Biochemist: The target is NADH dehydrogenase from Verrucomicrobiota.

Target sequence: MQPLSNQTLEAIGKLVMQYPQPKSAIVPILHVLQKELWSINLDVLSFVSDMLSLPLLEVESVASFYPDFSRTQVARYDIRVCRSIACGMQESNRVAEILLHKLGCPAFGLPSADNNYSVDFCECLACCDQGPNVKINHAVFHKITPEKANAFVEYIKNEFLYNEPSS

Starting nanobody, numbered sequentially: DVQLQASGGGSVQAGGSLRLSCVASQNLSNFLVLGWYRQVPGSQRERVALINIRANKYAGSVEGRFTISRDNAKNSIYLQMNNLKPEDSAVYYCRASNPYSYWGQGTQVTVSS

In silico complex, binder last:
């Protein structure tokens, strides 16, 4: 497993100093870690426990209250469709099903055969007036209606394949 | 890859001192948690000392006798152990975490009465 980037280390350092009560820093720190890590497992929770000098059980308890922290990234492009009630849940469900089928994923939360794509749902992205919303890794896309979903699939395949990071 | 090399263990009489060293293969600034642990055969590994962003922390049994420190220029973590007791005999392991733990290979400390 790779060490965290310097940007993430700096962000965590600032959060630790910003919250006089260490318990209050747990959730913000876990969000920062989740942007870089594929999962928040026991090793990550233990790290937070040590960094804040809090009992591991306390950190685990706070993390378990938020289901999103149990999410594991299983594909190169983690596609999440917002399904809050305010975003028109039925329309979002149709979008998610189109993406799932057209990207070759066997079920929600399972990756395509080439491990490039996974499709699942997420909580409200605080952009309900611009819904349906779709998040791909860290990028949010607005107004992805069922009518636009086929074109959006082609965008995903062409842009992300074309723009694959060099290694 | 991160590698940690622990050294400085040995045999000493009760009341004596030892200084453990742990050299990291990467810059120590890459790790937000550094520590020393110890283990006696048949027991769980226990935390002895820890450095985090805010402070150094110690197990109650070693507070006042052990001092953890770091030297970023040498990529090294130290444990100064003073007034050693037979109960301190164990294999000592250094740890660096970001967020996953990397462990040293261990160094034996033996304190005789």
């Amino acid at each position: 497993m790779q060490p965290l980037s310097n940007q993430t280390l700096e962000a965590i350092g600032k959060l630790v100093m910003q919250y006089p009560q260490p318990k209050s820093a747990i959730v913000p720190i876990l969000h920062v870690l989740q942007k870089e890590l594929w999962s928040i497992n026991l090793d990550v929770l233990s790290f937070v426990s040590d960094m804040l000098s809090l009992p591991l059980l306390e950190v685990e308890s706070v993390a378990s209250f938020y289901p999103d922290f149990s999410r594991t990234q299983v594909a190169r492009y983690d596609i999440r469709v917002c399904r809050s009630i305010a975003c028109g849940m039925q329309e979002s469900n149709r979008v998610a099903e189109i993406l799932l089928h057209k990207l070759g994923c066997p079920a929600f939360g399972l990756p395509s055969a080439d491990n490039n794509y996974s499709v699942d749902f997420c909580e409200c992205l605080a952009c309900c007036d611009q819904g349906p919303n779709v998040k791909i890794n860290h990028a949010v896309f607005h107004k992805i209606t069922p009518e636009k979903a086929n074109a959006f699939v082609e965008y995903i395949k062409n842009e992300f394949l074309y723009n694959e990071p060099s290694s | 890859d991160v590698q940690l090399q622990a050294s400085g263990g040995g045999s000493v009489q009760a009341g004596g001192s030892l200084r453990l060293s742990c050299v990291a293969s990467q810059n120590l600034s890459n790790f937000l948690v550094l520590g020393w642990y110890r283990q006696v055969p048949g027991s769980q590994r226990e935390r002895v000392a820890l450095i985090n962003i805010r402070a150094n922390k110690y197990a109650g049994s070693v507070e006042g006798r052990f001092t953890i420190s770091r030297d970023n220029a040498k990529n090294s973590i130290y444990l100064q152990m003073n007034n050693l007791k037979p109960e301190d005999s164990a294999v000592y392991y250094c740890r660096a975490s970001n967020p996953y733990s990397y462990w040293g290979q261990g160094t034996q400390v033996t304190v005789s009465s």

Structural biologist: All structures and binding effects here are computed estimates, untested by experiment.

Biochemist: What does L50->H/N98->Y do to the nanobody?

Structural biologist: L50 in CDR2 rests against the target's D50, while N98 in CDR3 contacts the target's P3 and L4 and hydrogen-bonds to the L4 backbone. The variant is far less likely to bind, by the model. No reliable placement emerges; either new ring might fit poorly.

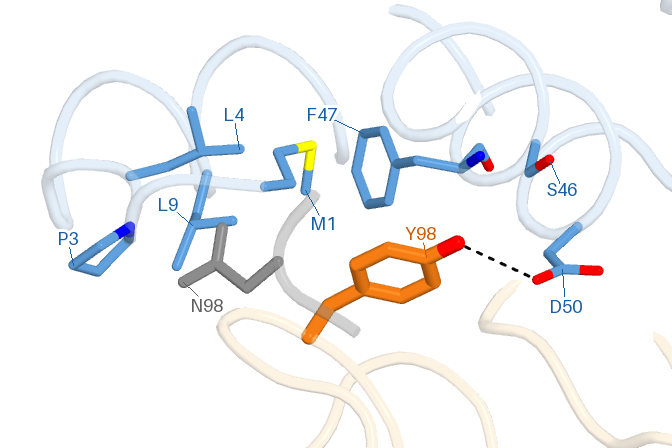
N98->Y near the target's P3, L4 and L9, with the old side chain gray, the new one orange and target residues blue. Each close-up shows one of several predicted models, with close polar atoms joined by dashes; the discussion ignores those that don't recur across predictions.

Biochemist: And L50->V alone?

Structural biologist: This shortens the side chain touching the target's D50. It ranks far worse, without a dependable binding position. Valine is also hydrophobic, so leucine's reach or shape probably matters.

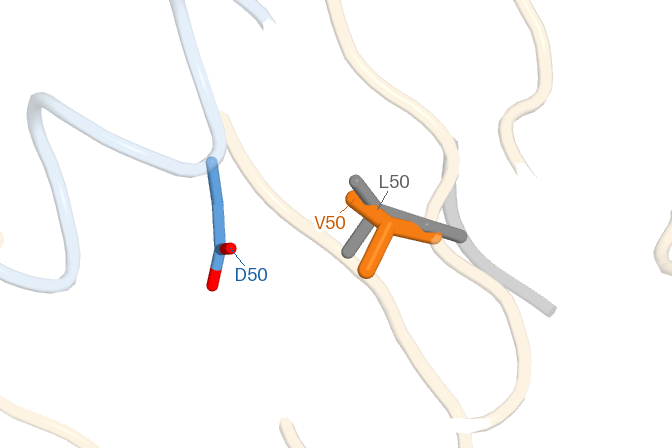
L50->V beside the target's D50.

Biochemist: What about L32->F/L50->V?

Structural biologist: That adds a change in CDR1, where L32 lies against the target's hydrophobic L9, I12, F47 and M51. The pair comes out far behind in the prediction, its placement uncertain. Valine does that alone, so we learn little about phenylalanine.

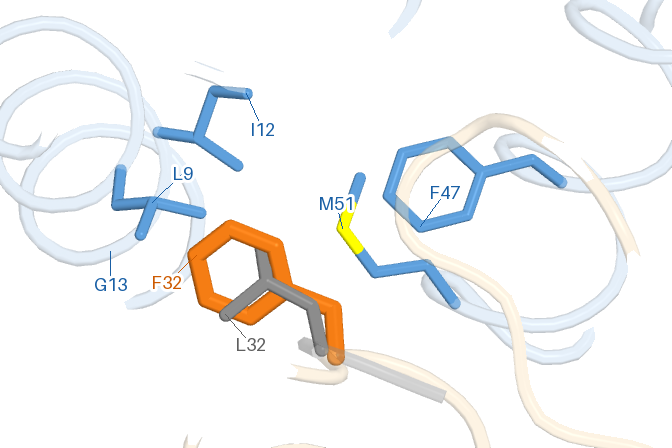
L32->F among the target's L9, I12, F47 and M51.

Biochemist: How does R54->I fare?

Structural biologist: R54 in CDR2 touches the target's V16 and hydrogen-bonds to the backbone of V16 and Y19. The variant is predicted to bind better and becomes the current lead. Isoleucine trades those bonds for contact with the target's L52, suggesting that nonpolar packing is worth more here.

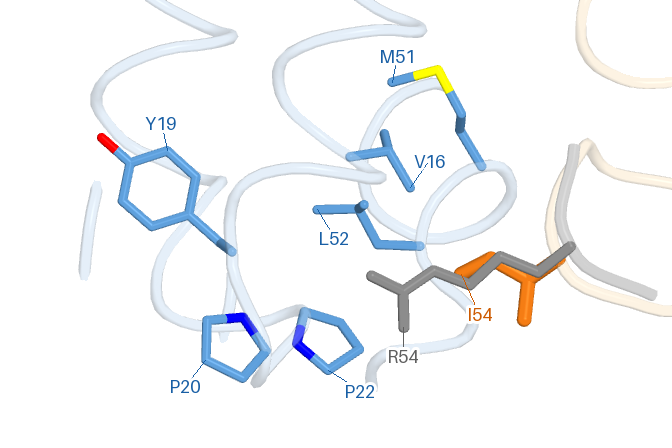
R54->I near the target's V16, Y19, P22 and L52.

Biochemist: Building on that, N30->F/S97->L/N98->G?

Structural biologist: N30 in CDR1 grazes the target's N6 and L9, S97 in CDR3 skims its F47, and N98 holds its P3 and L4. The predicted effect is strongly negative, with no trustworthy arrangement. Glycine may loosen the loop, or the larger residues may crowd it; these causes can't be separated.

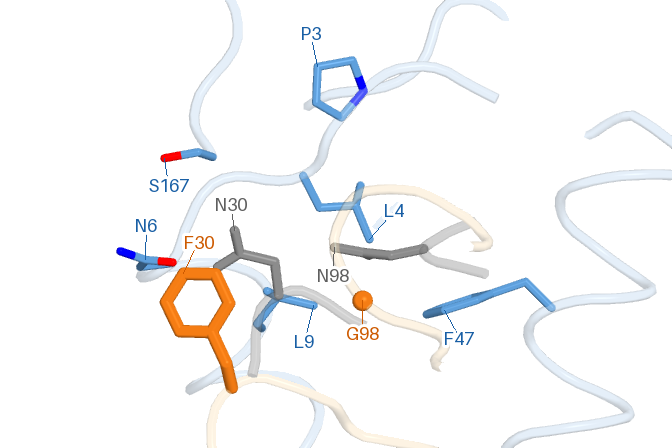
N98->G and N30->F with the target's P3, L4, N6 and L9.

Biochemist: What happens with N30->R/I53->L?

Structural biologist: N30 has only that glancing contact, and I53 in CDR2 leans on the target's V16. This variant ranks better and is carried forward. R30 hydrogen-bonds to the target's N6, L53 keeps the V16 contact, and the binder's S97 settles against the target's F47. Either arginine's reach or leucine's shape could be responsible.

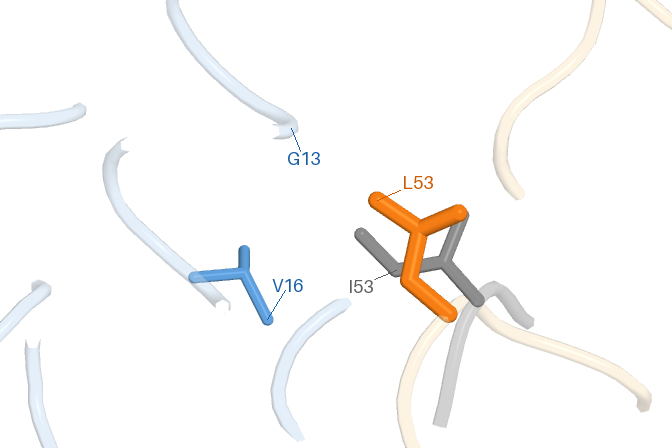
I53->L beside the target's G13 and V16.

Biochemist: And V33->L?

Structural biologist: V33 in CDR1 sits against the target's F47, D50 and M51. The mutation is predicted to bind worse than the current lead. Leucine touches the same residues, but the binder's N98 loses a hydrogen bond to the target's L4 backbone, and its Y100 leaves the target's D43. The extra bulk may nudge CDR3 aside.

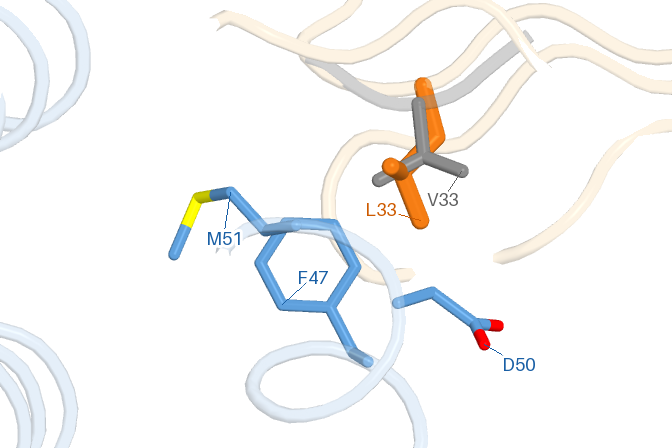
V33->L against the target's F47, D50 and M51.

Biochemist: Within CDR3 itself, what does P99->L do?

Structural biologist: P99 meets the target's L4, L37 and F47. With leucine the nanobody is more likely to bind, by the model, making this the current lead. L99 keeps those partners and adds M1 and V44, apparently filling the hydrophobic patch more fully. The binder's N98 gains the target's L9, although its Y100 gives up D43 and V44.

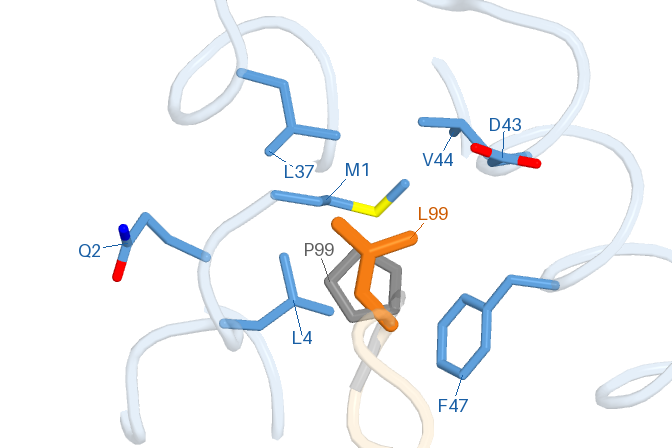
P99->L with the target's M1, L4, L37, V44 and F47.

Biochemist: How about R30->H/N98->P?

Structural biologist: In this comparison R30 only brushes the target's N6 and L9, while N98 contacts P3, L4 and L9 and bonds to the L4 backbone. The variant ranks much worse. H30 stays peripheral, and P98 makes only faint contact with the target's L4, L9 and F47. Proline cannot donate a hydrogen bond, making it the likelier cause, though it isn't isolated.

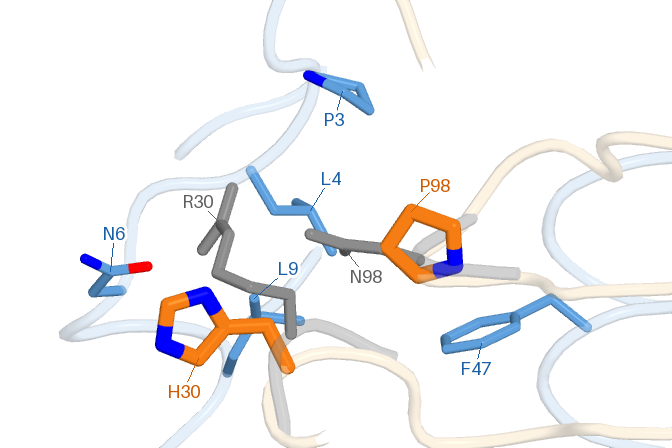
N98->P and R30->H near the target's P3, L4, N6 and L9.

Biochemist: What follows from S97->T/L99->N?

Structural biologist: S97 lightly touches the target's F47, and L99 covers the patch around its L4 and L37. The pair comes out behind in the prediction. T97 presses on F47, but N99 loses the target's M1 and V44. A polar amide probably suits that greasy surface less well, though threonine may contribute.

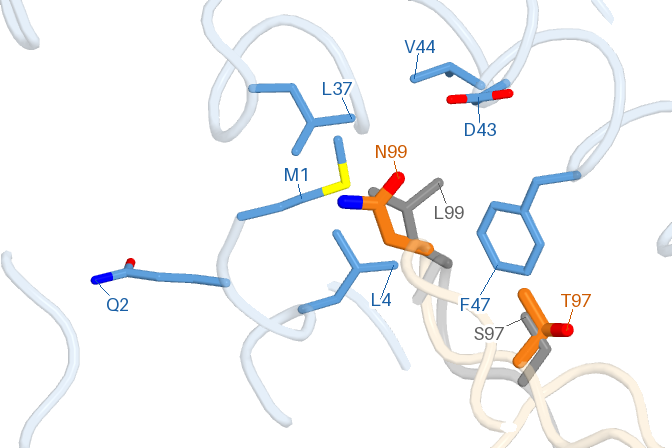
L99->N and S97->T with the target's M1, L4, V44 and F47.

Biochemist: And L32->H/K57->E?

Structural biologist: L32 contacts the target's L9, I12, F47 and M51, and K57 in CDR2 rests on its S53. The predicted effect is positive, so both mutations stay. H32 gives up F47 but hydrogen-bonds to the L9 backbone, and E57 bonds to S53. The binder's L53 now touches the target's M51 and pairs with its backbone, while the binder's N52 loses its bond there. The new polar anchors may help, but neither mutation earns sole credit.

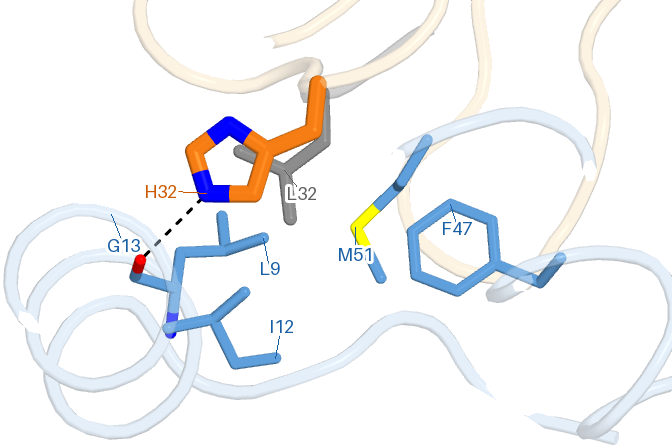
L32->H among the target's L9, I12, F47 and M51.

Biochemist: What does the model make of L53->E?

Structural biologist: L53 nestles against the target's V16 and M51, with that backbone bond to M51. The variant is predicted to bind much worse. Glutamate merely skims the target's V16, M17 and M51, and the bond disappears. A charge is presumably costly on a surface that accommodates isoleucine and leucine.

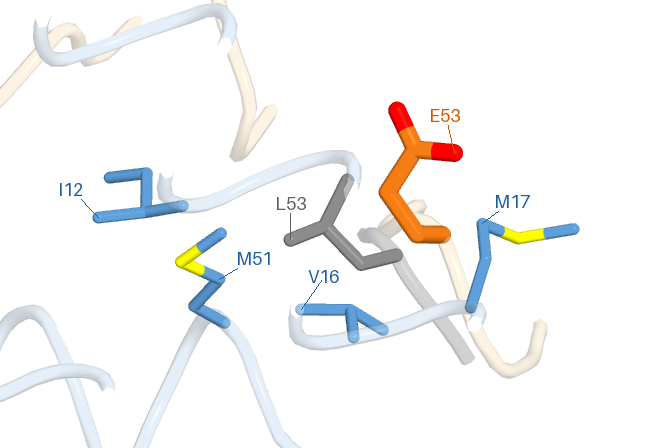
L53->E near the target's V16, M17 and M51.

Biochemist: What about R30->Q/A55->G/S101->D?

Structural biologist: R30 here hydrogen-bonds to the target's N6; A55 in CDR2 and S101 in CDR3 make no consistent contact. The combination comes out ahead in the prediction and becomes the current lead. Q30 just grazes the target's L9, while G55 and D101 remain off the interface. The binder's Y100 gains the target's Q2, and its N98 loses packing and a hydrogen bond with L4, though their backbones are still paired. These contacts don't explain the gain.

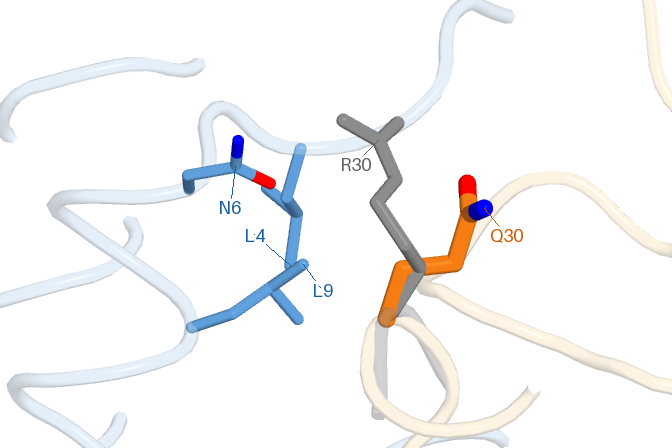
R30->Q near the target's L4, N6 and L9.

Biochemist: How does R95->A/Y102->S compare?

Structural biologist: Both are in CDR3: R95 forms a salt bridge with the target's D50, and Y102 lies at the edge of its P3. The variant is far less likely to bind, by the model, and finds no convincing position. Losing the charge pair is the natural explanation, but the tyrosine could matter too.

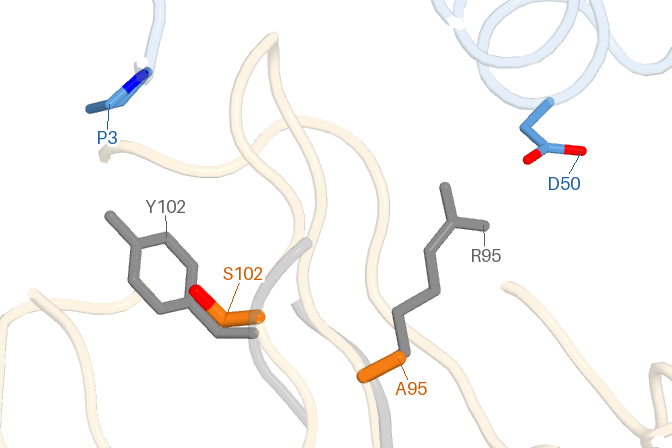
R95->A and Y102->S with the target's D50 and P3, the variant overlaid on the earlier design's pose.

Biochemist: And N52->Y/S97->V/Y100->V?

Structural biologist: N52 in CDR2 hydrogen-bonds to the target's D50 backbone and S53, and touches M51. S97 meets the target's F47, and Y100 its Q2 and P3. Together the mutations rank far worse, leaving the placement unresolved. Tyrosine may be too large to reproduce asparagine's bonds, but either valine could also interfere.

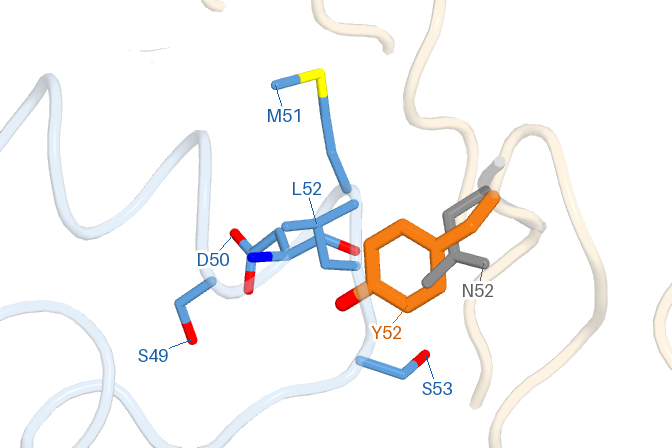
N52->Y near the target's D50, M51 and S53, the variant overlaid on the earlier design's pose.

Biochemist: What happens with L99->W?

Structural biologist: L99 occupies the patch formed by the target's M1, L4, L37, V44 and F47. The predicted effect is strongly negative. The nanobody moves to another site, where W99 contacts the target's F141, I144, A151, F152 and Y155, with a backbone hydrogen bond to Y155. Tryptophan is probably too bulky for the original patch.

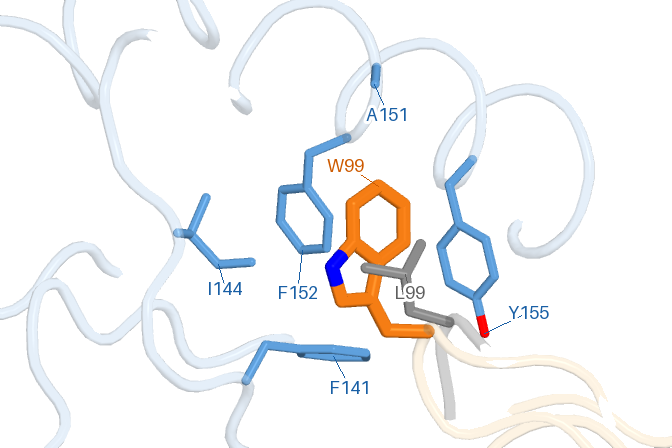
L99->W with the target's F141, I144, F152 and Y155, the old binder overlaid on the new pose.

Biochemist: And N52->D by itself?

Structural biologist: This changes the amide that bonds to the target's D50 backbone and S53 into a similarly sized acid. It comes out far behind in the prediction, with no reliable docking position. Aspartate's side chain cannot donate those hydrogen bonds, and the target's D50 may repel it.

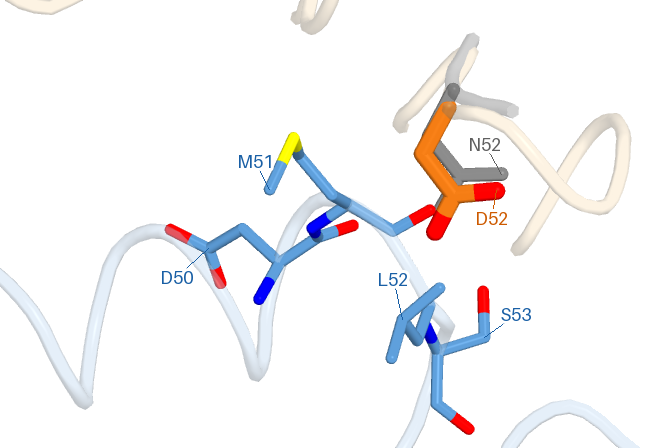
N52->D beside the target's D50, M51 and S53, the variant overlaid on the earlier design's pose.

Biochemist: What does N98->F do?

Structural biologist: N98 touches the target's P3 and L9 and pairs with the L4 backbone. The variant is predicted to bind much worse. Phenylalanine retains P3 and L9 but not the backbone bond. The binder's Y100 also loses the target's Q2 and P3, and its L50 loses D50, suggesting that the ring shifts the wider interface.

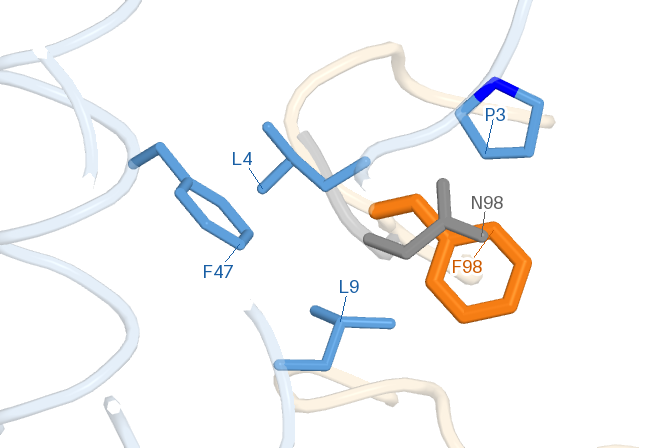
N98->F with the target's P3, L4, L9 and F47.

Biochemist: Which design is best overall?

Structural biologist: The current lead, carrying N30->Q/L32->H/I53->L/R54->I/A55->G/K57->E/P99->L/S101->D. It ranks far better than the starting nanobody, and its predicted interface is confident.

Final sequence: DVQLQASGGGSVQAGGSLRLSCVASQNLSQFHVLGWYRQVPGSQRERVALINLIGNEYAGSVEGRFTISRDNAKNSIYLQMNNLKPEDSAVYYCRASNLYDYWGQGTQVTVSS

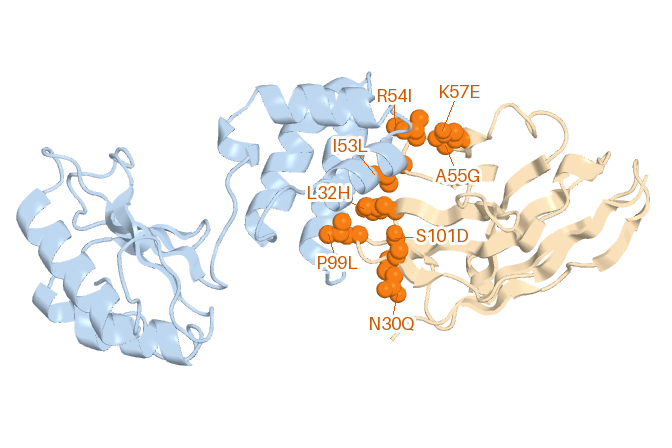
The final complex, with the target pale blue, the binder pale orange and side chains that differ from the start as orange spheres.

Biochemist: So what does this target want from a binder?

Structural biologist: The predictions favor medium-sized hydrophobic side chains on its nonpolar surfaces: binder L99 in the patch around the target's L4, L37 and V44, L53 against V16 and M51, and I54 against P22 and L52. Size matters, with valine preferred to leucine at binder position 33 and leucine to valine at 50.

They also favor well-placed polar partners. The binder's framework R47 and CDR3 R95 form salt bridges with the target's D50, and its neutral N52 bonds to the D50 backbone and S53. Binder H32 and E57, favored as a pair, bond to the target's L9 backbone and S53. Binder N98 pairs with the target's L4 backbone, and every variant replacing it ranks far worse, though only phenylalanine is tried alone.

The predictions argue against acids at binder positions 52 and 53, phenylalanine at 98 and tryptophan at 99. Less certainly, since other mutations come with them, they also discourage a polar residue at 99 and removing the charge at 95.